# Shaping a minibinder against OHCU decarboxylase

The target is 2-oxo-4-hydroxy-4-carboxy-5-ureidoimidazoline (OHCU) decarboxylase from Microctonus, or possibly one domain of it. The site spans helices near both ends of its sequence and neighbouring loops, and mixes hydrophobic and charged side chains.

Target sequence: MASRQLLTIEEVNALKVEDFELLFRNIIECCPEAAQEIGLKRPFNTIVEFEKSFHNYIDNLDDIAAKEILLKKHPQLTGKISEDKISEESQNEQKSAGINSLNEEYKHNLKNLNKEYEMKFAFPFVICVRENTITTIIKEIQRRLMNNRTIELNNAIDEVKKICSLRLNDLVL

Starting binder, 79 residues: MSSSSSSSSGSAEEREKRRAFLEILLELMRAFANNDDDDDDDEEEDLAIVSQYSGVFSPEELREMAEWYRALRANFRAR

Computed backbone of the complex, before any changes:
Amino acid sequence: MASRQLLTIEEVNALKVEDFELLFRNIIECCPEAAQEIGLKRPFNTIVEFEKSFHNYIDNLDDIAAKEILLKKHPQLTGKISEDKISEESQNEQKSAGINSLNEEYKHNLKNLNKEYEMKFAFPFVICVRENTITTIIKEIQRRLMNNRTIELNNAIDEVKKICSLRLNDLVL
Amino acid sequence: MSSSSSSSSGSAEEREKRRAFLEILLELMRAFANNDDDDDDDEEEDLAIVSQYSGVFSPEELREMAEWYRALRANFRAR
Repeated sequence: MASRQLLTIEEVNALKVEDFELLFRNIIECCPEAAQEIGLKRPFNTIVEFEKSFHNYIDNLDDIAAKEILLKKHPQLTGKISEDKISEESQNEQKSAGINSLNEEYKHNLKNLNKEYEMKFAFPFVICVRENTITTIIKEIQRRLMNNRTIELNNAIDEVKKICSLRLNDLVL
Repeated sequence: MSSSSSSSSGSAEEREKRRAFLEILLELMRAFANNDDDDDDDEEEDLAIVSQYSGVFSPEELREMAEWYRALRANFRAR
């Protein structure tokens, strides 16, 4: 089933311009101009080459301000992180009130960390959610808060590339 | 539509089904783009679009395509 839903590189190359731009308009978040530019570079020989074209578009944003604008287009992480269940042993000891308090505590912590991050760096915290849990996200934002701005910009751009790759894998073989 | 599977993979029938799948995907994407404030699960619209291809795909296949597209759309939002 999954392979039937994915496009081959031959199908990507054969798309009408409008259809290519429609399908790939949000591979780079809220940056449809990337799809417009990359579509003009068809045909691609492989899916790897096609994926690389999106990563190169991001890297070819020579201006630090352009990269920051790209990051600002990404939505903030708010409360949409997967719910987790505490182990049954811990639940028995802490009861339902303890479970509720734990959920509220880490949601509150994430909200505060996002606020601190944006105050320090002037762009939102970007992380590939599909590769993370709420626990690892909290650890990562705490760790990345310690970076200087140059290092953190590079880290954030690397996460954008991961998101792009996963989105492409949803559409192409 | 008549189908004959006596030939090897990559037959004209498989290519025709593949083209129909791409048309469904593009039509779903166009409907979503034209309703830019539609964040709800609009299952009825998706099913209406895929049902136009009942002559090519079985009802079960059409339902699975609609469900796949909805999951795809949710993954784009979750990043």

The binder meets the site mainly through its second helix, its fourth helix and its final residue. Each variant is made from the best design so far and compared with it. All structures and binding effects here are computed, not measured.

## 1. Leu22Ala

Should I prioritize Leu22Ala when choosing which binders to make?

Result: No; predicted binding falls. The binder's Leu22, on the second helix, rests against the target's Leu7 and Glu11. With alanine there is no reliable model of the complex. A lone methyl group is probably too short to reach that surface.

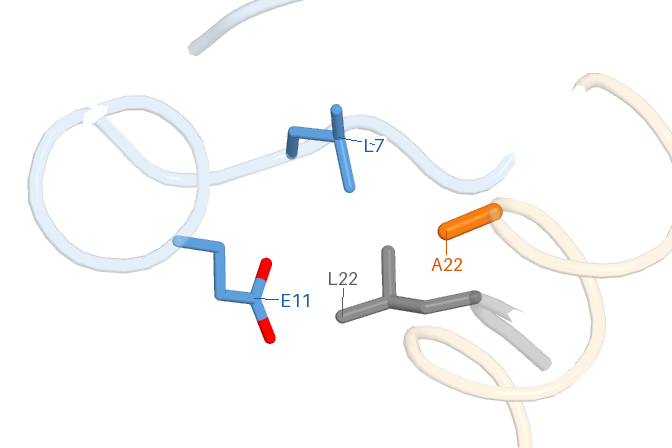
Leu22Ala beside the target's Leu7 and Glu11, with the old side chain gray, the new one orange and target residues blue. Throughout, dashed lines are the polar contacts of just the one model drawn; the text goes by what most predictions agree on, which may be fewer bonds.

## 2. Leu25Ala

Does Leu25Ala favour binding or disfavour it?

Result: It is predicted to disfavour it. One helical turn further on, the binder's Leu25 lies against the target's Leu23. Alanine leaves the binder's placement uncertain, plausibly because it gives up this hydrophobic contact.

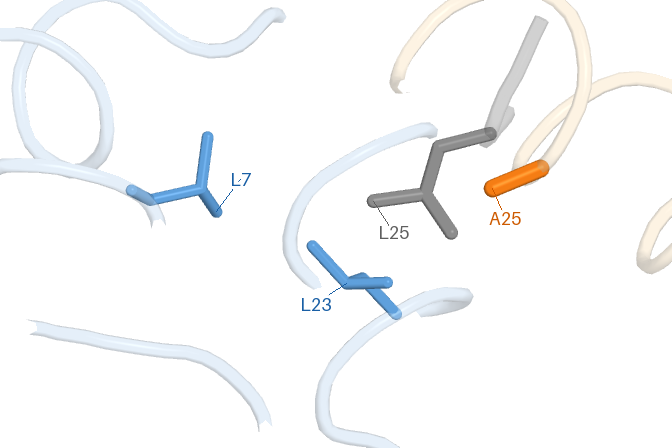
Leu25Ala with the target's Leu7 and Leu23.

## 3. Leu22Phe + Leu25Phe

Which direction does affinity move with Leu22Phe + Leu25Phe?

Result: Downward, by prediction. The binder leucines that meet the target's Leu7, Glu11 and Leu23 become rigid rings, and no dependable complex emerges. The rings may crowd the interface, though either edit could be responsible.

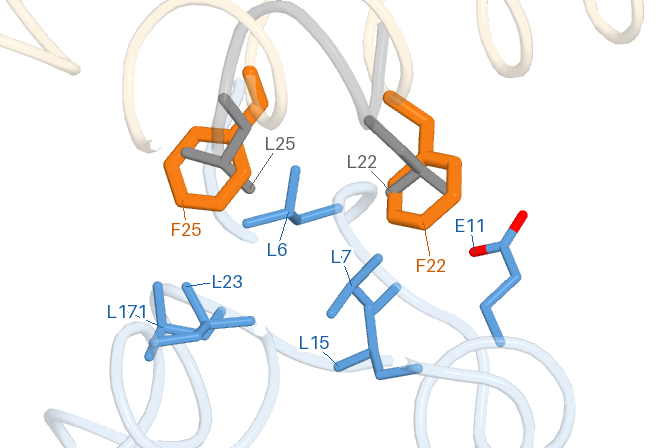
Leu22Phe + Leu25Phe among target residues including Leu7, Glu11, Leu15 and Leu23.

## 4. Arg18Asp

Should I prioritize Arg18Asp?

Result: No; binding is expected to weaken. The binder's Arg18, on the second helix, hydrogen-bonds to the backbone of the target's Arg4 and Leu6 and forms a salt bridge with Glu11. The variant has no trustworthy bound position. Aspartate cannot donate those hydrogen bonds and would repel the glutamate, which likely explains the loss.

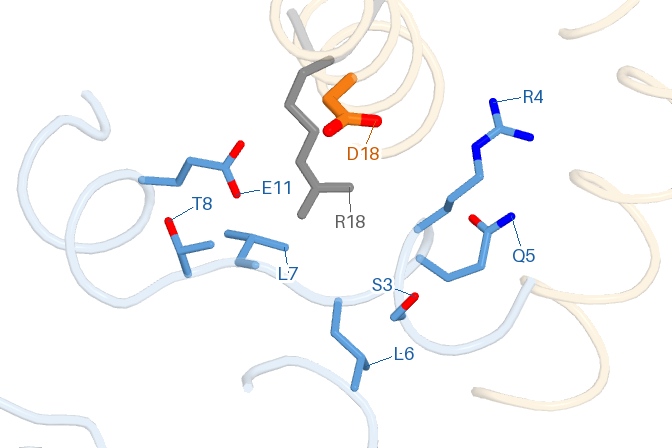
Arg18Asp laid onto the earlier design's pose, near the target's Arg4, Leu6 and Glu11.

## 5. Arg18Ala + Phe76Gln

Does Arg18Ala + Phe76Gln favour binding or disfavour it?

Result: It disfavours modelled binding, and the arrangement of the complex is unresolved. Alanine removes the polar side chain at binder position 18. On the fourth helix, glutamine replaces a ring that lies against the target's Arg167 and Leu171. Both losses could matter, and this variant cannot separate them.

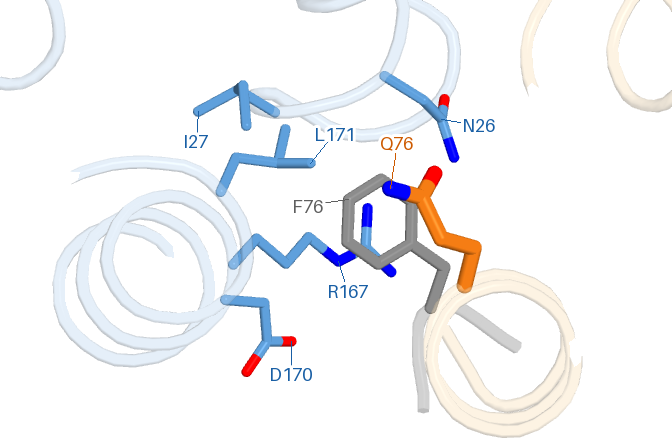
Phe76Gln laid onto the earlier design's pose, near the target's Arg167, Asp170 and Leu171.

## 6. Phe76Tyr

Which direction does affinity move with Phe76Tyr?

Result: Nowhere much; predicted affinity stays put. The binder's Phe76 touches the target's Arg167 and Leu171 and makes a backbone hydrogen bond to Arg167. Tyrosine gives these up and settles against the target's Asn26. A ring here can apparently sit in more than one way.

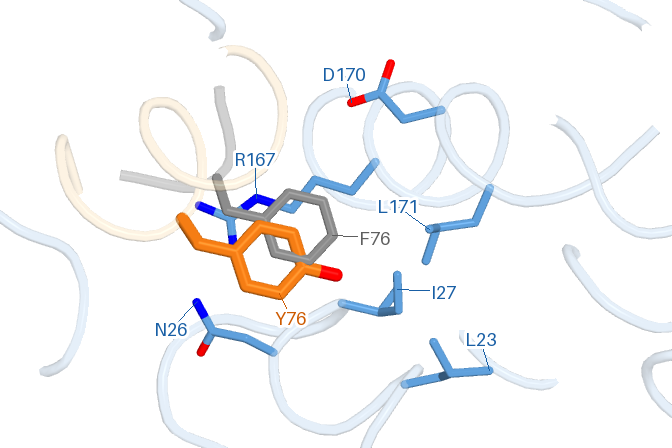
Phe76Tyr with the target's Asn26, Arg167 and Leu171.

## 7. Leu72Gln + Phe76His

Should I prioritize Leu72Gln + Phe76His?

Result: No; computed binding drops. The binder's Leu72 sits a turn before Phe76, against the target's Asp170 and Leu171. With both positions more polar, the binder finds no convincing placement. Poorer hydrophobic cover for the target's Leu171 is a possible cause, but neither edit is tested alone.

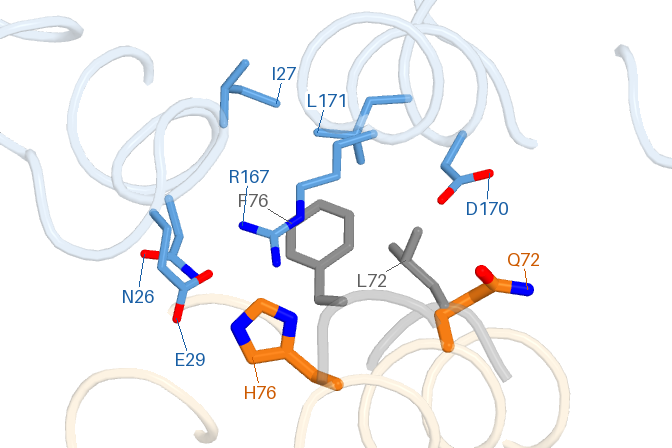
Leu72Gln + Phe76His laid onto the earlier design's pose, near the target's Arg167, Asp170 and Leu171.

## 8. Leu22Val

Does Leu22Val favour binding or disfavour it?

Result: It favours predicted binding and is carried forward. Where leucine presses against the target's Leu7 and Glu11, valine only grazes them and Leu15. The binder's Glu64 also loses touch with the target's Met1. These lighter contacts do not explain the gain. Given the alanine result, an intermediate size may simply fit best.

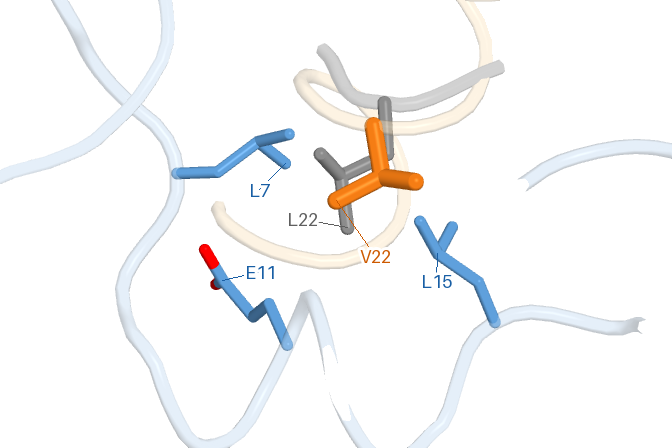
Leu22Val with the target's Leu7, Glu11 and Leu15.

## 9. Leu26Phe + Glu64Lys

Which direction does affinity move with Leu26Phe + Glu64Lys?

Result: Sharply downward in the prediction, with no reliable complex. The binder's Leu26, on the second helix, nestles against the target's Asp19 and Leu23, while Glu64, on the fourth, just brushes the target's Ala2. Crowding by the ring is a reasonable suspicion, but the charge reversal may also contribute.

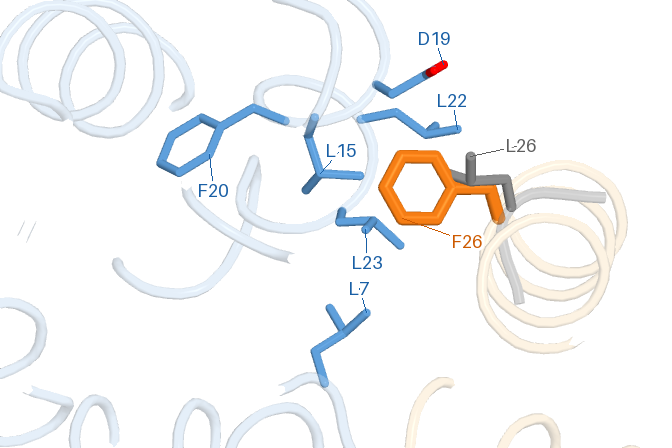
Leu26Phe laid onto the earlier design's pose, near the target's Leu15, Asp19 and Leu23.

## 10. Phe57Tyr + Arg79Asn

Should I prioritize Phe57Tyr + Arg79Asn?

Result: Yes; predicted binding rises, and both edits are kept. Binder position 57, in a loop, makes no lasting target contact either way. The terminal Arg79 only skims the target's Pro75, Lys80, Arg130, Ile163 and Arg167. Asparagine hydrogen-bonds to Arg130, makes a backbone hydrogen bond to Lys80 and leans on Ile163.

The binder's Ala78 also gains a backbone hydrogen bond with the target's Arg130, and Glu64 regains the target's Met1. A neutral residue may suit these positive surroundings better, although its effect is not isolated.

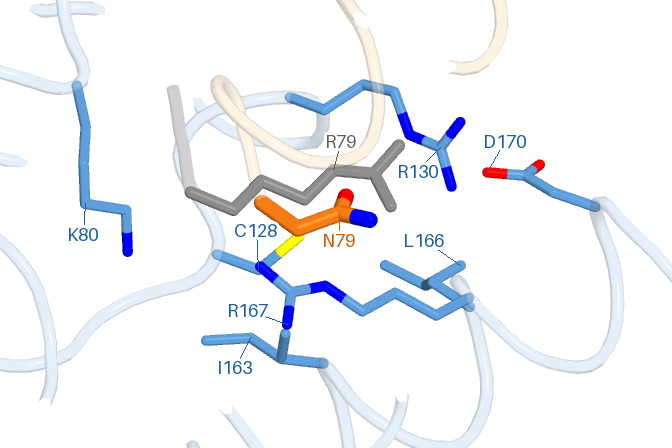
Arg79Asn, with the old binder laid onto the new pose, near the target's Lys80, Arg130 and Ile163.

## 11. Leu26Ile

Does Leu26Ile favour binding or disfavour it?

Result: It is computed to favour it and joins the best design so far. Isoleucine meets the target's Asp19 and Leu23, just as leucine does. Nearby, the binder's Arg18 gains packing and a backbone-directed hydrogen bond at the target's Arg4, and Val22 closes on Glu11, while Glu64 leaves the target's Met1. The different branching may reseat the helix in this design.

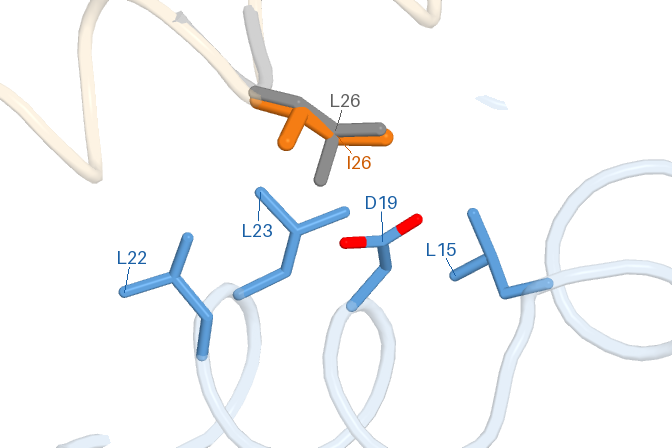
Leu26Ile with the target's Leu15, Asp19, Leu22 and Leu23.

## 12. Ser58Asp + Trp68Asn + Phe76Trp

Which direction does affinity move with Ser58Asp + Trp68Asn + Phe76Trp?

Result: Upward, by prediction, and all three edits are carried forward. Binder loop position 58 has no persistent target contact before or after. On the fourth helix, Trp68 lies against the target's Gln5, whereas Asn68 only brushes Ala2, and the binder's Met65 takes over at Gln5.

Trp76 keeps phenylalanine's contacts with the target's Arg167 and Leu171, extends to Asn26 and Ile27, and hydrogen-bonds to Asp170. A broad ring with an NH donor seems well matched to this mixed surface, but the credit belongs to the edits together.

Elsewhere, the binder's Leu25 reaches the target's Leu171, and Arg18 loses its packing against Arg4. The binder's Asn79 trades its hydrogen bonds with Lys80 and Arg130 for one to the target's Ile127 backbone.

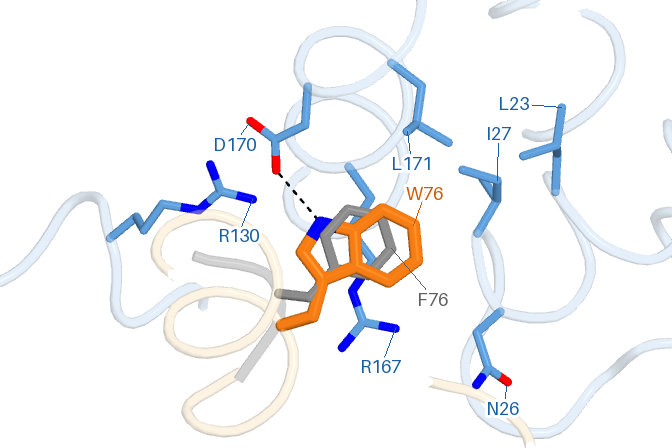
Phe76Trp among the target's Asn26, Ile27, Arg167, Asp170 and Leu171.

## 13. Met29Asn

Should I prioritize Met29Asn?

Result: There is no particular reason to; predicted binding is about the same, so methionine stays. The binder's Met29, on the second helix, covers the target's Leu22, Leu23 and Leu171. Asparagine keeps the Leu23 contact and hydrogen-bonds to the target's Arg25 and Leu22 backbone. These bonds may offset the lost hydrophobic contact.

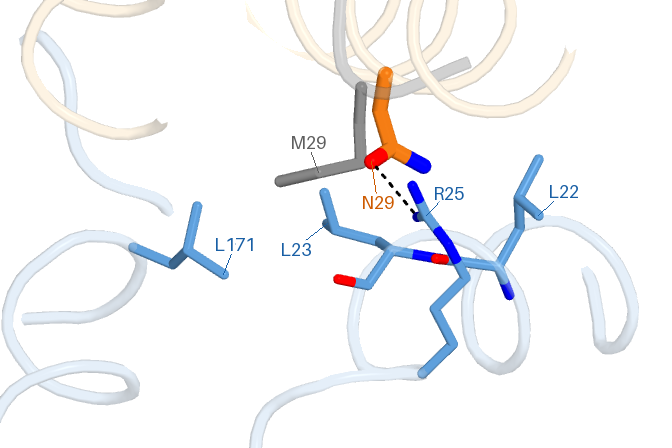
Met29Asn with the target's Leu22, Leu23, Arg25 and Leu171.

## 14. Ile26Leu

Does Ile26Leu favour binding or disfavour it?

Result: Neither, the prediction suggests, and isoleucine is retained. Both residues meet the target's Asp19 and Leu23, while contact with the target's Gln5 passes from the binder's Met65 to a Tyr57 hydrogen bond. Isoleucine's earlier advantage does not reappear, so it may depend on the rest of the design.

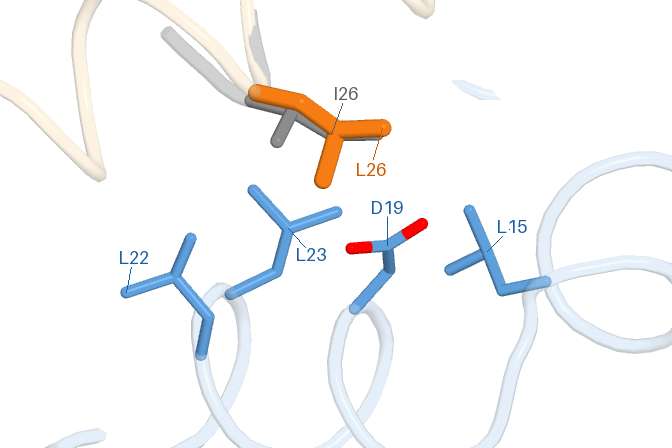
Ile26Leu with the target's Asp19 and Leu23.

## 15. Leu72Tyr

Which direction does affinity move with Leu72Tyr?

Result: Downward in the model. Tyrosine touches the target's Asp170 and Leu171, as leucine does. However, the binder's neighbouring Trp76 loses its packing against the target's Ile27 and Arg167 and its hydrogen bond to Asp170. The added bulk probably displaces the tryptophan.

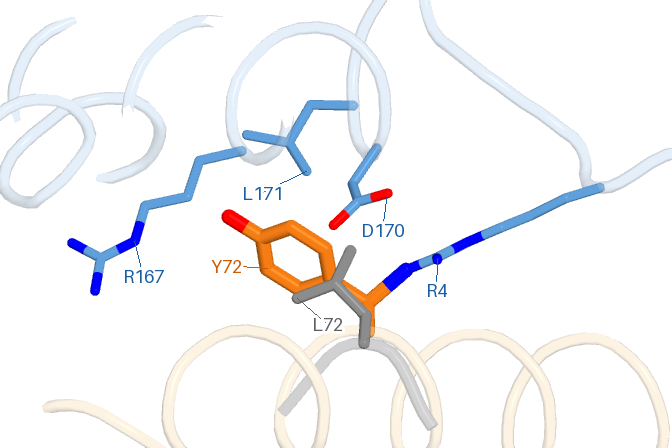
Leu72Tyr with the target's Arg4, Arg167, Asp170 and Leu171.

## 16. Glu64Ile + Leu72Asp

Should I prioritize Glu64Ile + Leu72Asp?

Result: Not especially; expected binding is about level, and neither edit is kept. Binder position 64 loses its faint contact with the target's Met1. Asp72 gives up the target's Leu171 and forms a salt bridge with Arg4, but also sits against the like-charged Asp170. These effects may cancel, though the two edits cannot be disentangled.

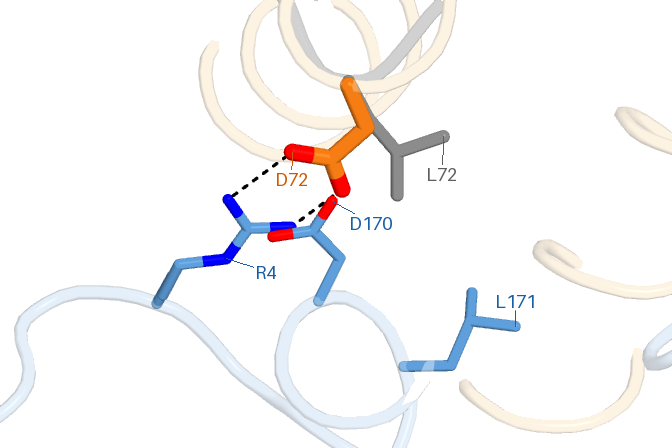
Leu72Asp with the target's Arg4, Asp170 and Leu171.

## 17. Arg30Glu

Does Arg30Glu favour binding or disfavour it?

Result: It strongly disfavours predicted binding. The binder's Arg30, on the second helix, forms a salt bridge with the target's Asp19 and lies along the target's Leu22. Glutamate yields no credible bound arrangement, most likely because it turns attraction into repulsion.

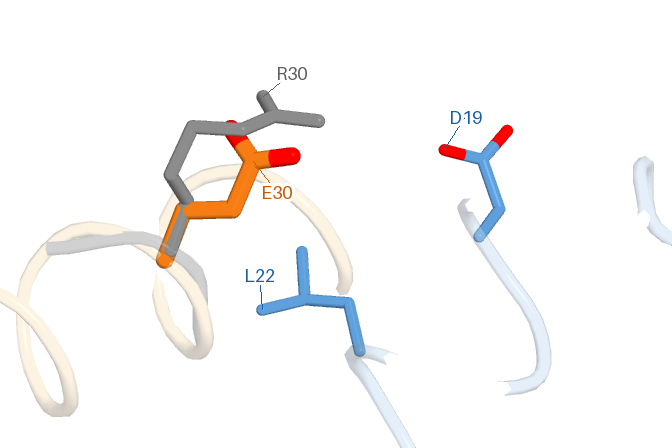
Arg30Glu laid onto the earlier design's pose, near the target's Asp19 and Leu22.

## 18. Ser6Gln

Which direction does affinity move with Ser6Gln?

Result: Nowhere; computed affinity holds roughly steady, and serine stays. Binder position 6, on the first helix, makes no sustained target contact with either side chain. The binder's Met65 slips away from the target's Gln5 at no evident cost.

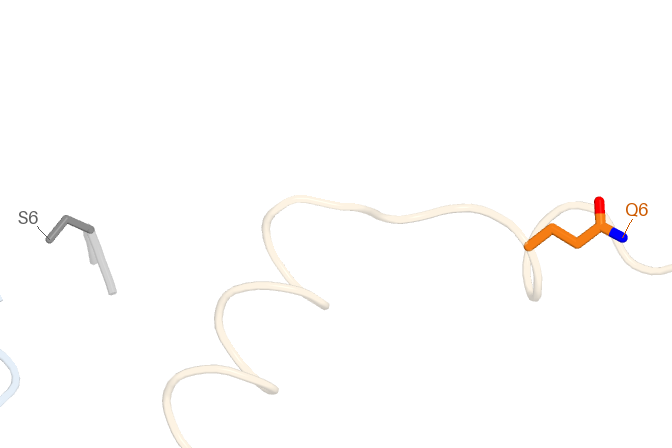
Ser6Gln, with the old binder laid onto the new pose and no target residue close enough to draw.

## The resulting design

The best design overall is variant 12, carrying Leu22Val + Leu26Ile + Phe57Tyr + Ser58Asp + Trp68Asn + Phe76Trp + Arg79Asn. It is predicted to bind far better than the starting binder, with a confidently modelled interface.

Final sequence: MSSSSSSSSGSAEEREKRRAFVEILIELMRAFANNDDDDDDDEEEDLAIVSQYSGVYDPEELREMAENYRALRANWRAN

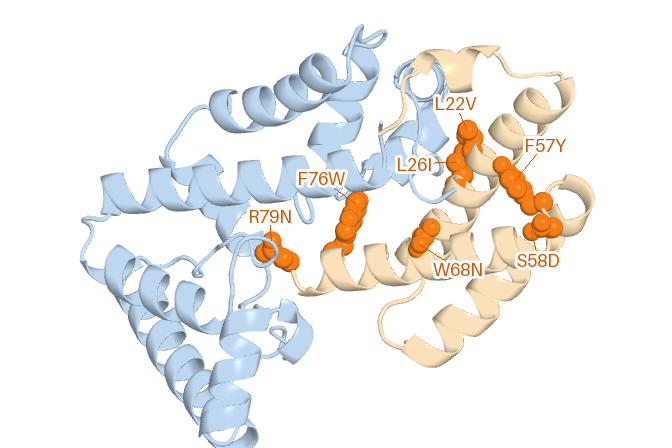
The whole final complex, with the target pale blue, the binder pale orange and side chains that differ from the start as orange spheres.

## What this target wants from a binder

On the binder's second helix, the predictions favour a hydrophobic strip flanked by positive charges. Arg18 pairs with the target's Glu11 and nearby backbone, and Arg30 with the target's Asp19. Between them, moderate aliphatic side chains fit the surface around the target's Leu7 and Leu23: valine at 22, leucine at 25, and isoleucine or leucine at 26. Position 29 accepts methionine or asparagine.

At the binder's far end, the favoured design has leucine at 72 and tryptophan at 76, around the target's Asp170 and Leu171. A small, neutral asparagine at 79 hydrogen-bonds to the backbone of the target's Ile127 and Val129. The support for Trp76 and Asn79 comes only from combined edits.

The predictions argue against acidic residues at binder positions 18 and 30, alanine at 22 or 25, and tyrosine at 72. Less certainly, since these edits come in pairs, they also discourage phenylalanine at 22, 25 or 26, and glutamine or histidine at 76.